The chemical problem at this site is to cover exposed hydrophobic side chains while satisfying the charged and polar groups scattered among them. The surface belongs to a bacterial KTSC domain-containing protein and spans a helix, neighboring strands and loops. The binder is a nanobody. Plausible as they may look, all structures and binding effects described here are computed, not measured.

Target sequence: MEKYLNKSGNSGVEAYDIGLDYIKVKFKTSSLIYVYTYKIPGVREVNLMKGLAQQGLGLSTYISQHIKTNFERTE

Starting nanobody: EVQLVESGGGLVQPGGSLRLSCAASGRTSNAIQIGWYRQAPGKGRELVAGIVPRTGRTGYADSVKGRFTISRDNAKNTLYLQMNSLRPEDTAVYYCAFLLLTSDGGSTEAYEYWGQGTLVTVSS

Predicted complex (target, then binder):
């Protein structure tokens, strides 16, 4: 997984992994890896998450405000 | 800003091979994901193969794994799809797509740019 740049300094996201039809997110406070896919929550949401993750700003806020618990699975 | 032109499609017999090209113009250094999709008659568009430029990871749909190979020539700004052992069910219009990160004033967006498509027909 790649380390999240955390440009804000206060994000709860630790790391992420971008795949073809998914993004995986690791949070600082959890041992689980959350898997967001083109199926759940969907293509538009996952593509935006990929962009925010790679930029290092806004990913945690987007998840908390728009995605919430709408992930396909945890690992 | 980004324009994509696919080529290399055509009519081929089952078991044959084709190599698709996607020539990109414009700046693609900020691409999050680049890849190939296809749409068979009467069906939705599906992801076939892709590359994540930041990590170099490649991936394939299960239906093409072992038969198709995606590659990129950065010097020519061109994406390729080598299709081997073609089957009638591979008949589709093939599209290349680039997912780019862009910033517009204070908002970061991920936009997909698509080519016009190139037709691949696999038939006896």
């Amino acid at each position: 997984m790649e380390k999240y740049l955390n440009k804000s300094g206060n994000s709860g996201v630790e790391a992420y992994d971008i795949g073809l039809d998914y993004i995986k997110v690791k949070f600082k406070t959890s041992s689980l890896i959350y898997v967001y896919t083109y199926k759940i929550p969907g293509v538009r949401e996952v593509n935006l998450m990929k962009g925010l993750a790679q930029q290092g700003l806004g990913l945690s806020t987007y998840i908390s405000q728009h995605i919430k618990t709408n992930f396909e699975r945890t690992e | 800003e980004v324009q994509l032109v696919e080529s290399g499609g055509g009519l081929v017999q089952p078991g044959g091979s084709l190599r698709l090209s996607c020539a990109a113009s414009g700046r693609t250094s900020n691409a999050i994901q680049i890849g190939w999709y296809r749409q068979a008659p009467g069906k939705g568009r599906e992801l076939v193969a892709g590359i994540v430029p930041r990590t170099g990871r490649t991936g394939y749909a299960d239906s093409v794994k072992g038969r198709f190979t995606i590659s990129r020539d950065n010097a020519k700004n061109t994406l390729y799809l080598q299709m081997n052992s073609l089957r009638p069910e591979d008949t589709a219009v093939y599209y290349c797509a680039f997912l780019l990160l862009t910033s517009d004033g204070g908002s970061t967006e991920a936009y997909e740019y698509w080519g016009q498509g190139t037709l691949v027909t696999v038939s006896s």

Numbering is sequential along each chain and follows no antibody scheme. At the start, CDR1 Ile32 lies against target Lys50 and Gln54, while Gln33 hydrogen-bonds to target Lys50 and the backbone of Leu20. Framework Leu47 also contacts that leucine. In CDR2, Val52 meets target Ile18, and Arg54 and Arg57 form salt bridges with target Glu2 and Asp17, respectively. CDR3 follows the target helix, with Leu99 at Asn47, Leu101 at Gly51 and Gln55, and Thr108 at Gln55. Each step mutates the working design, the best so far, and is judged against it.

The first step, Val52→Ile with Arg57→Lys in CDR2, appears to boost predicted binding. Valine reaches only target Ile18, whereas the longer isoleucine also covers Gly19 and Leu20. Lysine preserves arginine's salt bridge to target Asp17 and hydrogen bond to Tyr22. Fuller hydrophobic contact with the charge pair intact is a reasonable explanation, though neither mutation is tested alone. Both enter the working design.

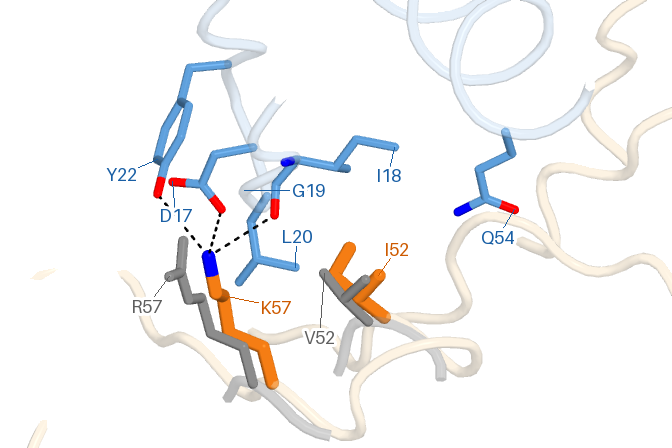
Val52→Ile and Arg57→Lys near target Asp17, Ile18, Gly19, Leu20 and Tyr22, with old side chains gray, new ones orange and target residues blue. Dashes in these pictures mark polar contacts in a single prediction; the description keeps to bonds found in a majority of the models.

The CDR3 variant Leu99→Gly with Thr108→Leu is set against the working design, and its predicted binding is far inferior. Glycine gives up nearly all of the contact with target Asn47. Leu108 keeps threonine's contact with target Leu52 and adds Leu48, but cannot make its hydrogen bond to Gln55. Elsewhere, new contacts form along the helix while Lys57 loses target Tyr22. Removing the side chain at 99 may leave a gap and loosen the loop. The pair is dropped.

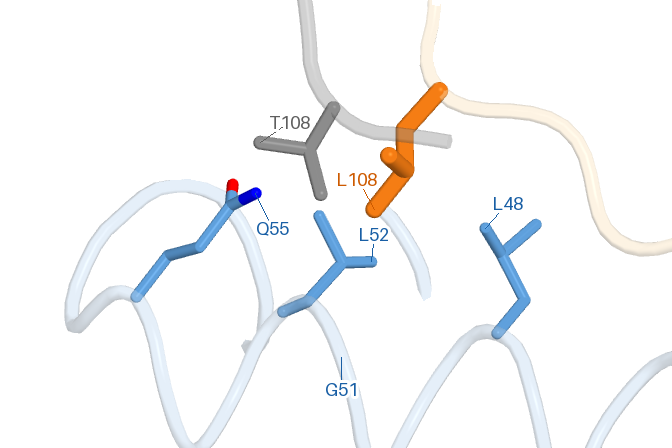
Thr108→Leu beside target Leu48, Gly51, Leu52 and Gln55.

What Lys57→Leu with CDR3 Ser103→Tyr does to modelled binding is reduce it sharply. Leucine loses the bonds to target Asp17 and Tyr22 and only grazes Gly19 and Leu20. Tyrosine hydrogen-bonds to target Gln55, which serine hardly reached, but the likely cost of leaving a carboxylate without its partner seems greater. Neither mutation is kept.

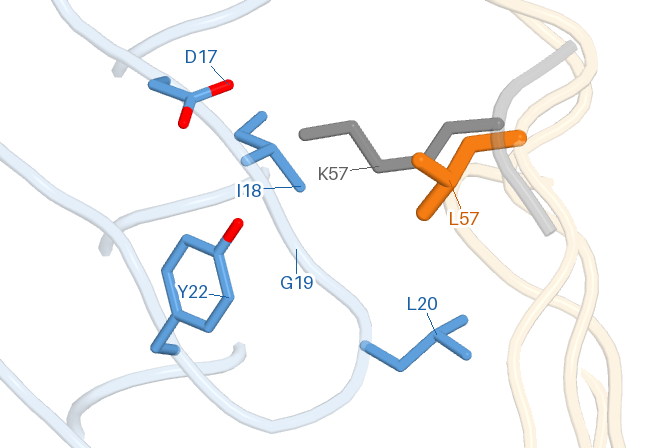
Lys57→Leu near target Asp17, Gly19, Leu20 and Tyr22.

For Leu101→Ser with Ala110→Arg, both in CDR3, expected affinity is lower. Serine replaces leucine's packing over target Gly51 with a hydrogen bond to its backbone. Alanine sat at the fringe of target Asn47 and Leu48, and arginine finds no lasting partner. Binder Glu112 gains a hydrogen bond to target Asn47, while Thr108 loses packing against Gln55. A glycine leaves a flat patch on a helix, which leucine probably covers better than serine. The working design stands.

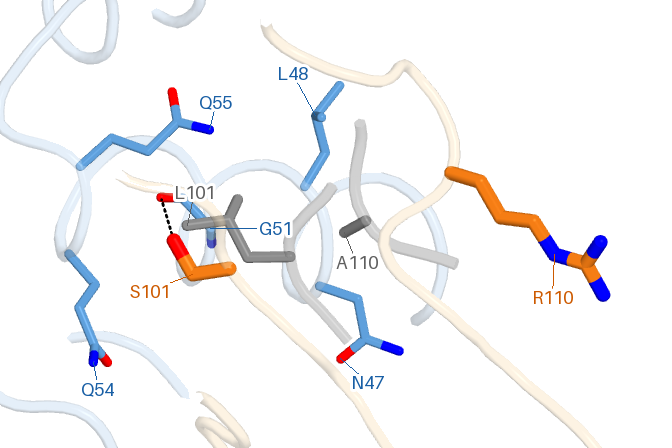
Leu101→Ser and Ala110→Arg along target Asn47, Leu48, Gly51 and Gln55.

The sequence containing Ile32→Leu and Ala110→Thr is predicted to bind about as tightly as the working design. Leucine retains the contacts with target Lys50 and Gln54 and adds Gly51, while threonine stays as peripheral to Asn47 and Leu48 as alanine was. These modest substitutions seem tolerated, but bring no clear gain and are not adopted.

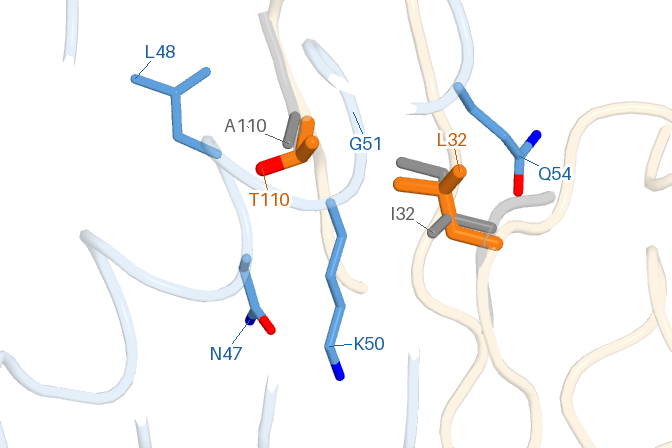
Ile32→Leu and Ala110→Thr near target Asn47, Leu48, Lys50, Gly51 and Gln54.

The binder bearing Lys57→Thr and Ala110→Asn underperforms the working design in the prediction. Neither new residue holds a contact, so the links from 57 to target Asp17 and Tyr22 disappear. The nanobody shifts, bringing its Gln33 and Tyr37 into hydrogen bonds with target Tyr38 while losing packing at target Gln54 and Gln55. Threonine is polar but presumably too short, and it lacks the charge, to replace lysine. Both mutations are left behind.

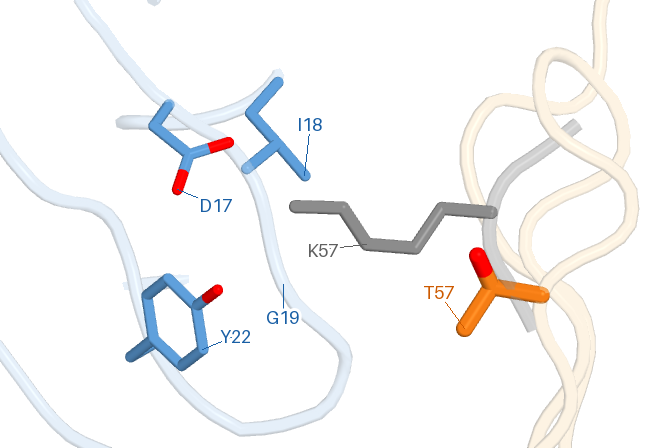
Lys57→Thr near target Asp17, Ile18, Gly19 and Tyr22.

Gln33→Ala with CDR2 Gly50→Ile appears to compromise predicted binding severely. The variant cannot be placed reliably on the target, so its contacts are unknown. Alanine cannot supply glutamine's hydrogen bonds to target Lys50 and the Leu20 backbone, and isoleucine adds bulk where glycine just skirted Leu20. Either could be responsible, and neither is carried forward.

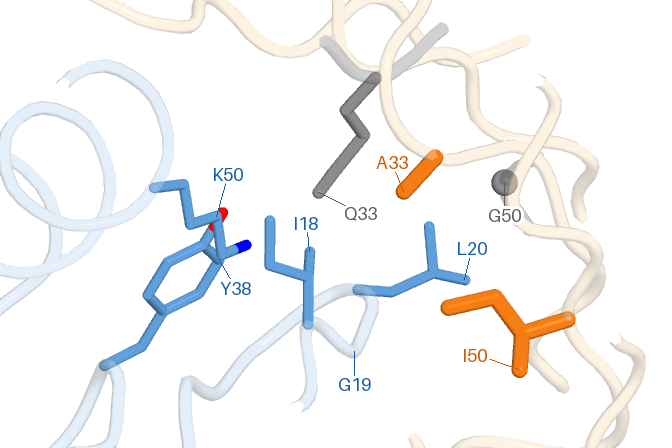
Gln33→Ala and Gly50→Ile near target Leu20, Tyr38 and Lys50.

With CDR2 Thr55→Phe and CDR3 Thr108→Pro, computed binding proves superior to the working design's. Phenylalanine keeps threonine's contact with target Glu2 and extends to Tyr16, a suitable neighbor for an aromatic ring. Proline stays against target Leu52 but gives up Gln55, and may stiffen the loop. Binder Ala110 now packs against target Asn47 and Leu48, and Ile32 trades packing at target Gln54 for a backbone hydrogen bond. The gain comes even though Arg54 loses its salt bridge to target Glu2 and Gln33 its packing against Leu20. Credit cannot be divided, and both mutations join the working design.

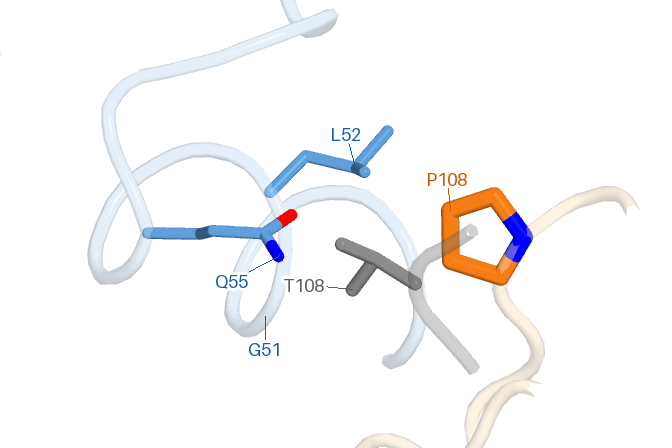
Thr108→Pro beside target Gly51, Leu52 and Gln55.

Ile52→Leu with Pro108→Ala greatly reduces modelled binding. The new leucine touches target Gly19 and Leu20 as well as Ile18, the only one isoleucine contacts in the current model. Alanine meets target Gln55 instead of target Leu52. Binder Ile32 loses target Gly51 and its backbone bond to Gln54, although Gln33 gains a bond to Tyr38. The contacts do not readily explain so large a drop, and loss of proline's rigidity is one possibility. Ile52 and Pro108 stay.

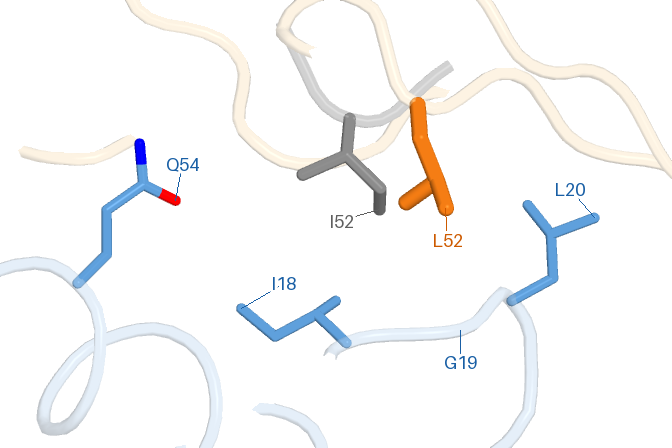
Ile52→Leu near target Ile18, Gly19 and Leu20.

Predicted affinity is lower for Gly50→Leu with CDR3 Glu109→Gly. Leucine makes firm contact with target Leu20, which glycine only brushed, but binder Ile32 loses target Lys50. Position 109 remains marginal to target Leu48. Bulk at 50 may displace neighboring residues, or the new glycine may make CDR3 too flexible. The pair is set aside.

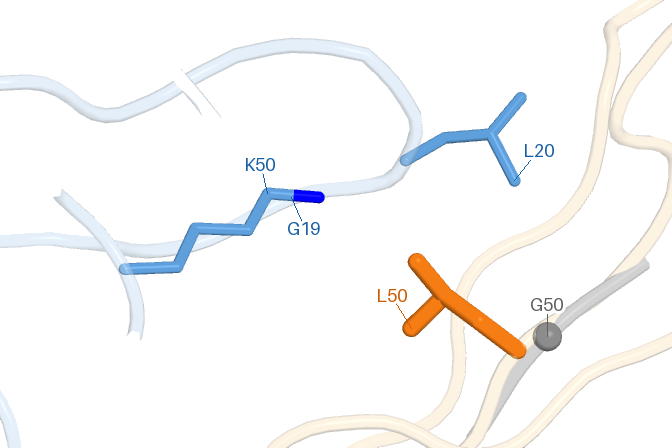
Gly50→Leu near target Gly19, Leu20 and Lys50.

The sequence containing Arg54→Ile and Glu109→Ser is expected to bind more loosely. Isoleucine rests against target Gln54 as arginine did, and serine is as remote from Leu48 as glutamate was. The contacts offer no explanation, though losing a positive charge near target Glu2 could matter even without a salt bridge. The working design is unchanged.

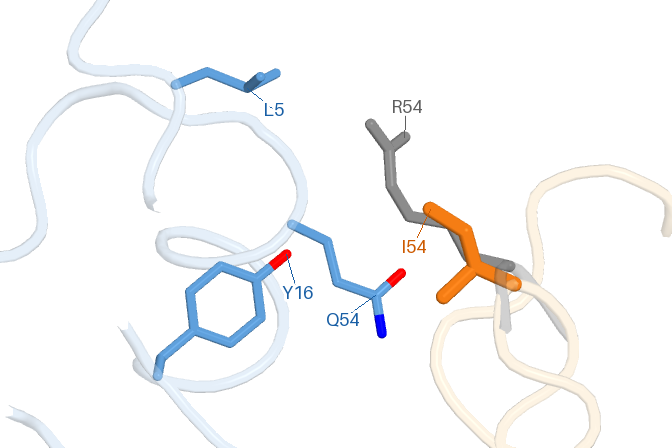
Arg54→Ile near target Leu5, Tyr16 and Gln54.

The binder bearing CDR2 Ile51→Val and Leu99→Met falls short of the working design in predicted binding. Position 51 has no lasting target contact either way, and methionine preserves the contact with target Asn47. Binder Ile32 exchanges target Lys50 for Gln54, and Ala110 loses target Leu48, suggesting an indirect effect on how the loops sit. Neither mutation is retained.

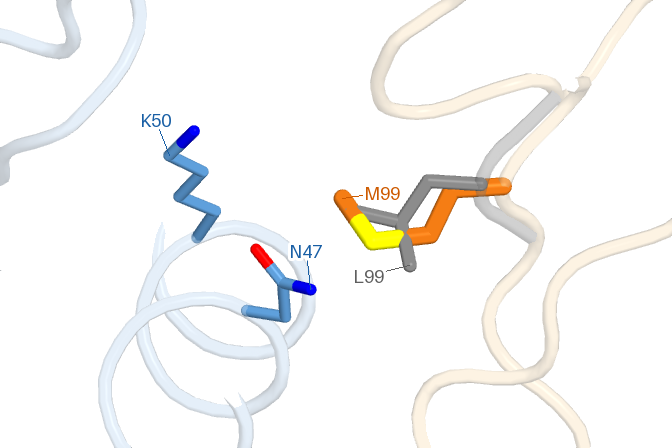
Leu99→Met beside target Asn47 and Lys50.

Lys57→Pro with CDR2 Gly59→Phe appears to weaken predicted binding greatly. Lysine, which by now pairs with target Asp17 and hydrogen-bonds to the Ile18 backbone, gives way to a residue that makes no stable contact. Phenylalanine covers target Gly19 and Leu20, where glycine offered little, while Arg54 loses target Gln54. The added nonpolar contact seems a poor substitute for the charge pair, and proline may also distort CDR2. The variant is discarded.

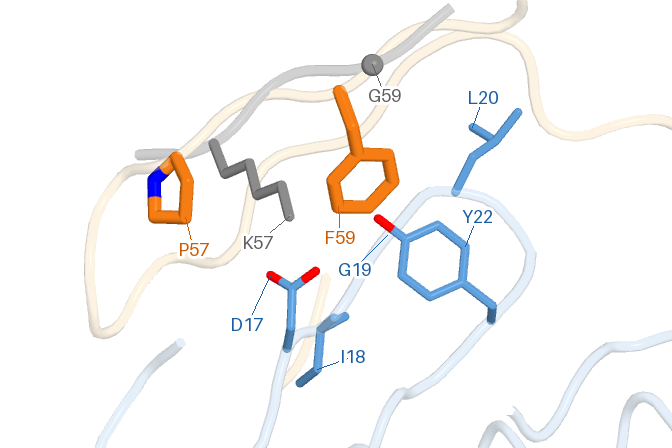
Lys57→Pro and Gly59→Phe near target Asp17, Ile18, Gly19 and Leu20.

Set against the working design, Arg54→Glu with Phe55→Trp has inferior computed binding. Glutamate largely withdraws from target Gln54 and brings a like charge near Glu2. Tryptophan keeps target Glu2 but loses Tyr16, so the larger ring covers fewer partners. Repulsion and poorer ring fit are both plausible, and Arg54 and Phe55 remain.

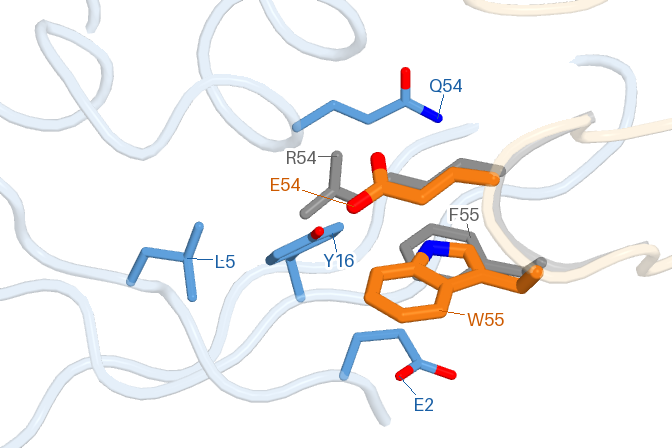
Arg54→Glu and Phe55→Trp near target Glu2, Leu5, Tyr16 and Gln54.

For Ile32→Asp with Lys57→Leu, expected affinity is far lower. No dependable binding arrangement emerges, so reasons must be inferred from the old contacts. Aspartate puts a charge where isoleucine covered target Gly51 and Lys50, and although it could in principle pair with that lysine, burying it would be costly. Leucine again removes the partner of target Asp17. Both are rejected.

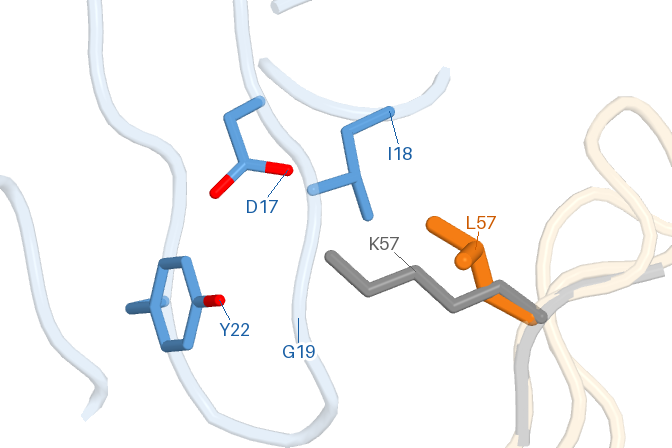
Lys57→Leu near target Asp17, Ile18 and Tyr22, with the variant overlaid on the earlier design's pose.

The sequence containing Thr102→Leu and Ser103→Thr in CDR3 is predicted to bind more tightly. Position 102 has no persistent target contact before or after, and Thr103 only brushes target Gln55, which serine did not reach. Direct contacts do not account for the gain, which may reflect the loop's preferred shape. Both mutations are adopted.

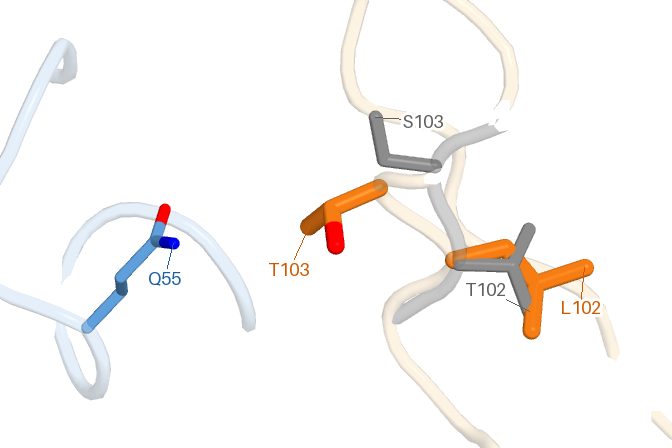
Thr102→Leu and Ser103→Thr near target Gln55.

That variant is the best design overall, carrying Val52→Ile, Thr55→Phe, Arg57→Lys, Thr102→Leu, Ser103→Thr and Thr108→Pro. Its interface is modelled with confidence, and its predicted binding is far better than the starting nanobody's.

Final nanobody: EVQLVESGGGLVQPGGSLRLSCAASGRTSNAIQIGWYRQAPGKGRELVAGIIPRFGKTGYADSVKGRFTISRDNAKNTLYLQMNSLRPEDTAVYYCAFLLLLTDGGSPEAYEYWGQGTLVTVSS

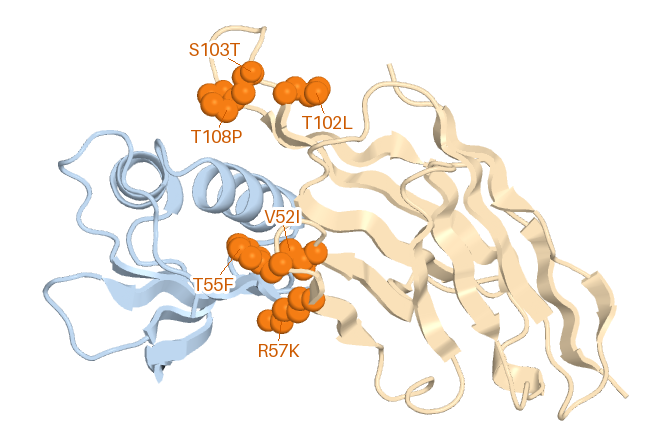
The final complex, with the target pale blue, the binder pale orange and side chains that differ from the start as orange spheres.

The predictions favor a long, positive side chain at binder position 57, facing target Asp17. Every variant with leucine, threonine or proline there fares worse, although each carries a second mutation. Around it, they favor isoleucine at 52 against target Ile18, phenylalanine at 55 against Tyr16 and Glu2, and arginine at 54 against Gln54. Binder Gln33 supplies hydrogen bonds to target Lys50 and the Leu20 backbone, with framework Leu47 covering the Leu20 side chain.

Along the target helix, the predictions favor nonpolar cover: isoleucine or leucine at binder position 32 over Lys50 and Gly51, leucine at 99 against Asn47, leucine at 101 over Gly51 and Gln55, proline at 108 against Leu52, and a small residue at 110 beside Asn47 and Leu48. Leu102 and Thr103 are worth keeping as a pair despite their minimal contact. With the caution that all mutations come in pairs, the changes to avoid are bulk at binder positions 50 and 59, acids at 32 and 54, shortened side chains at 33, 99 and 101, and any new contact bought by leaving target Asp17 unpaired.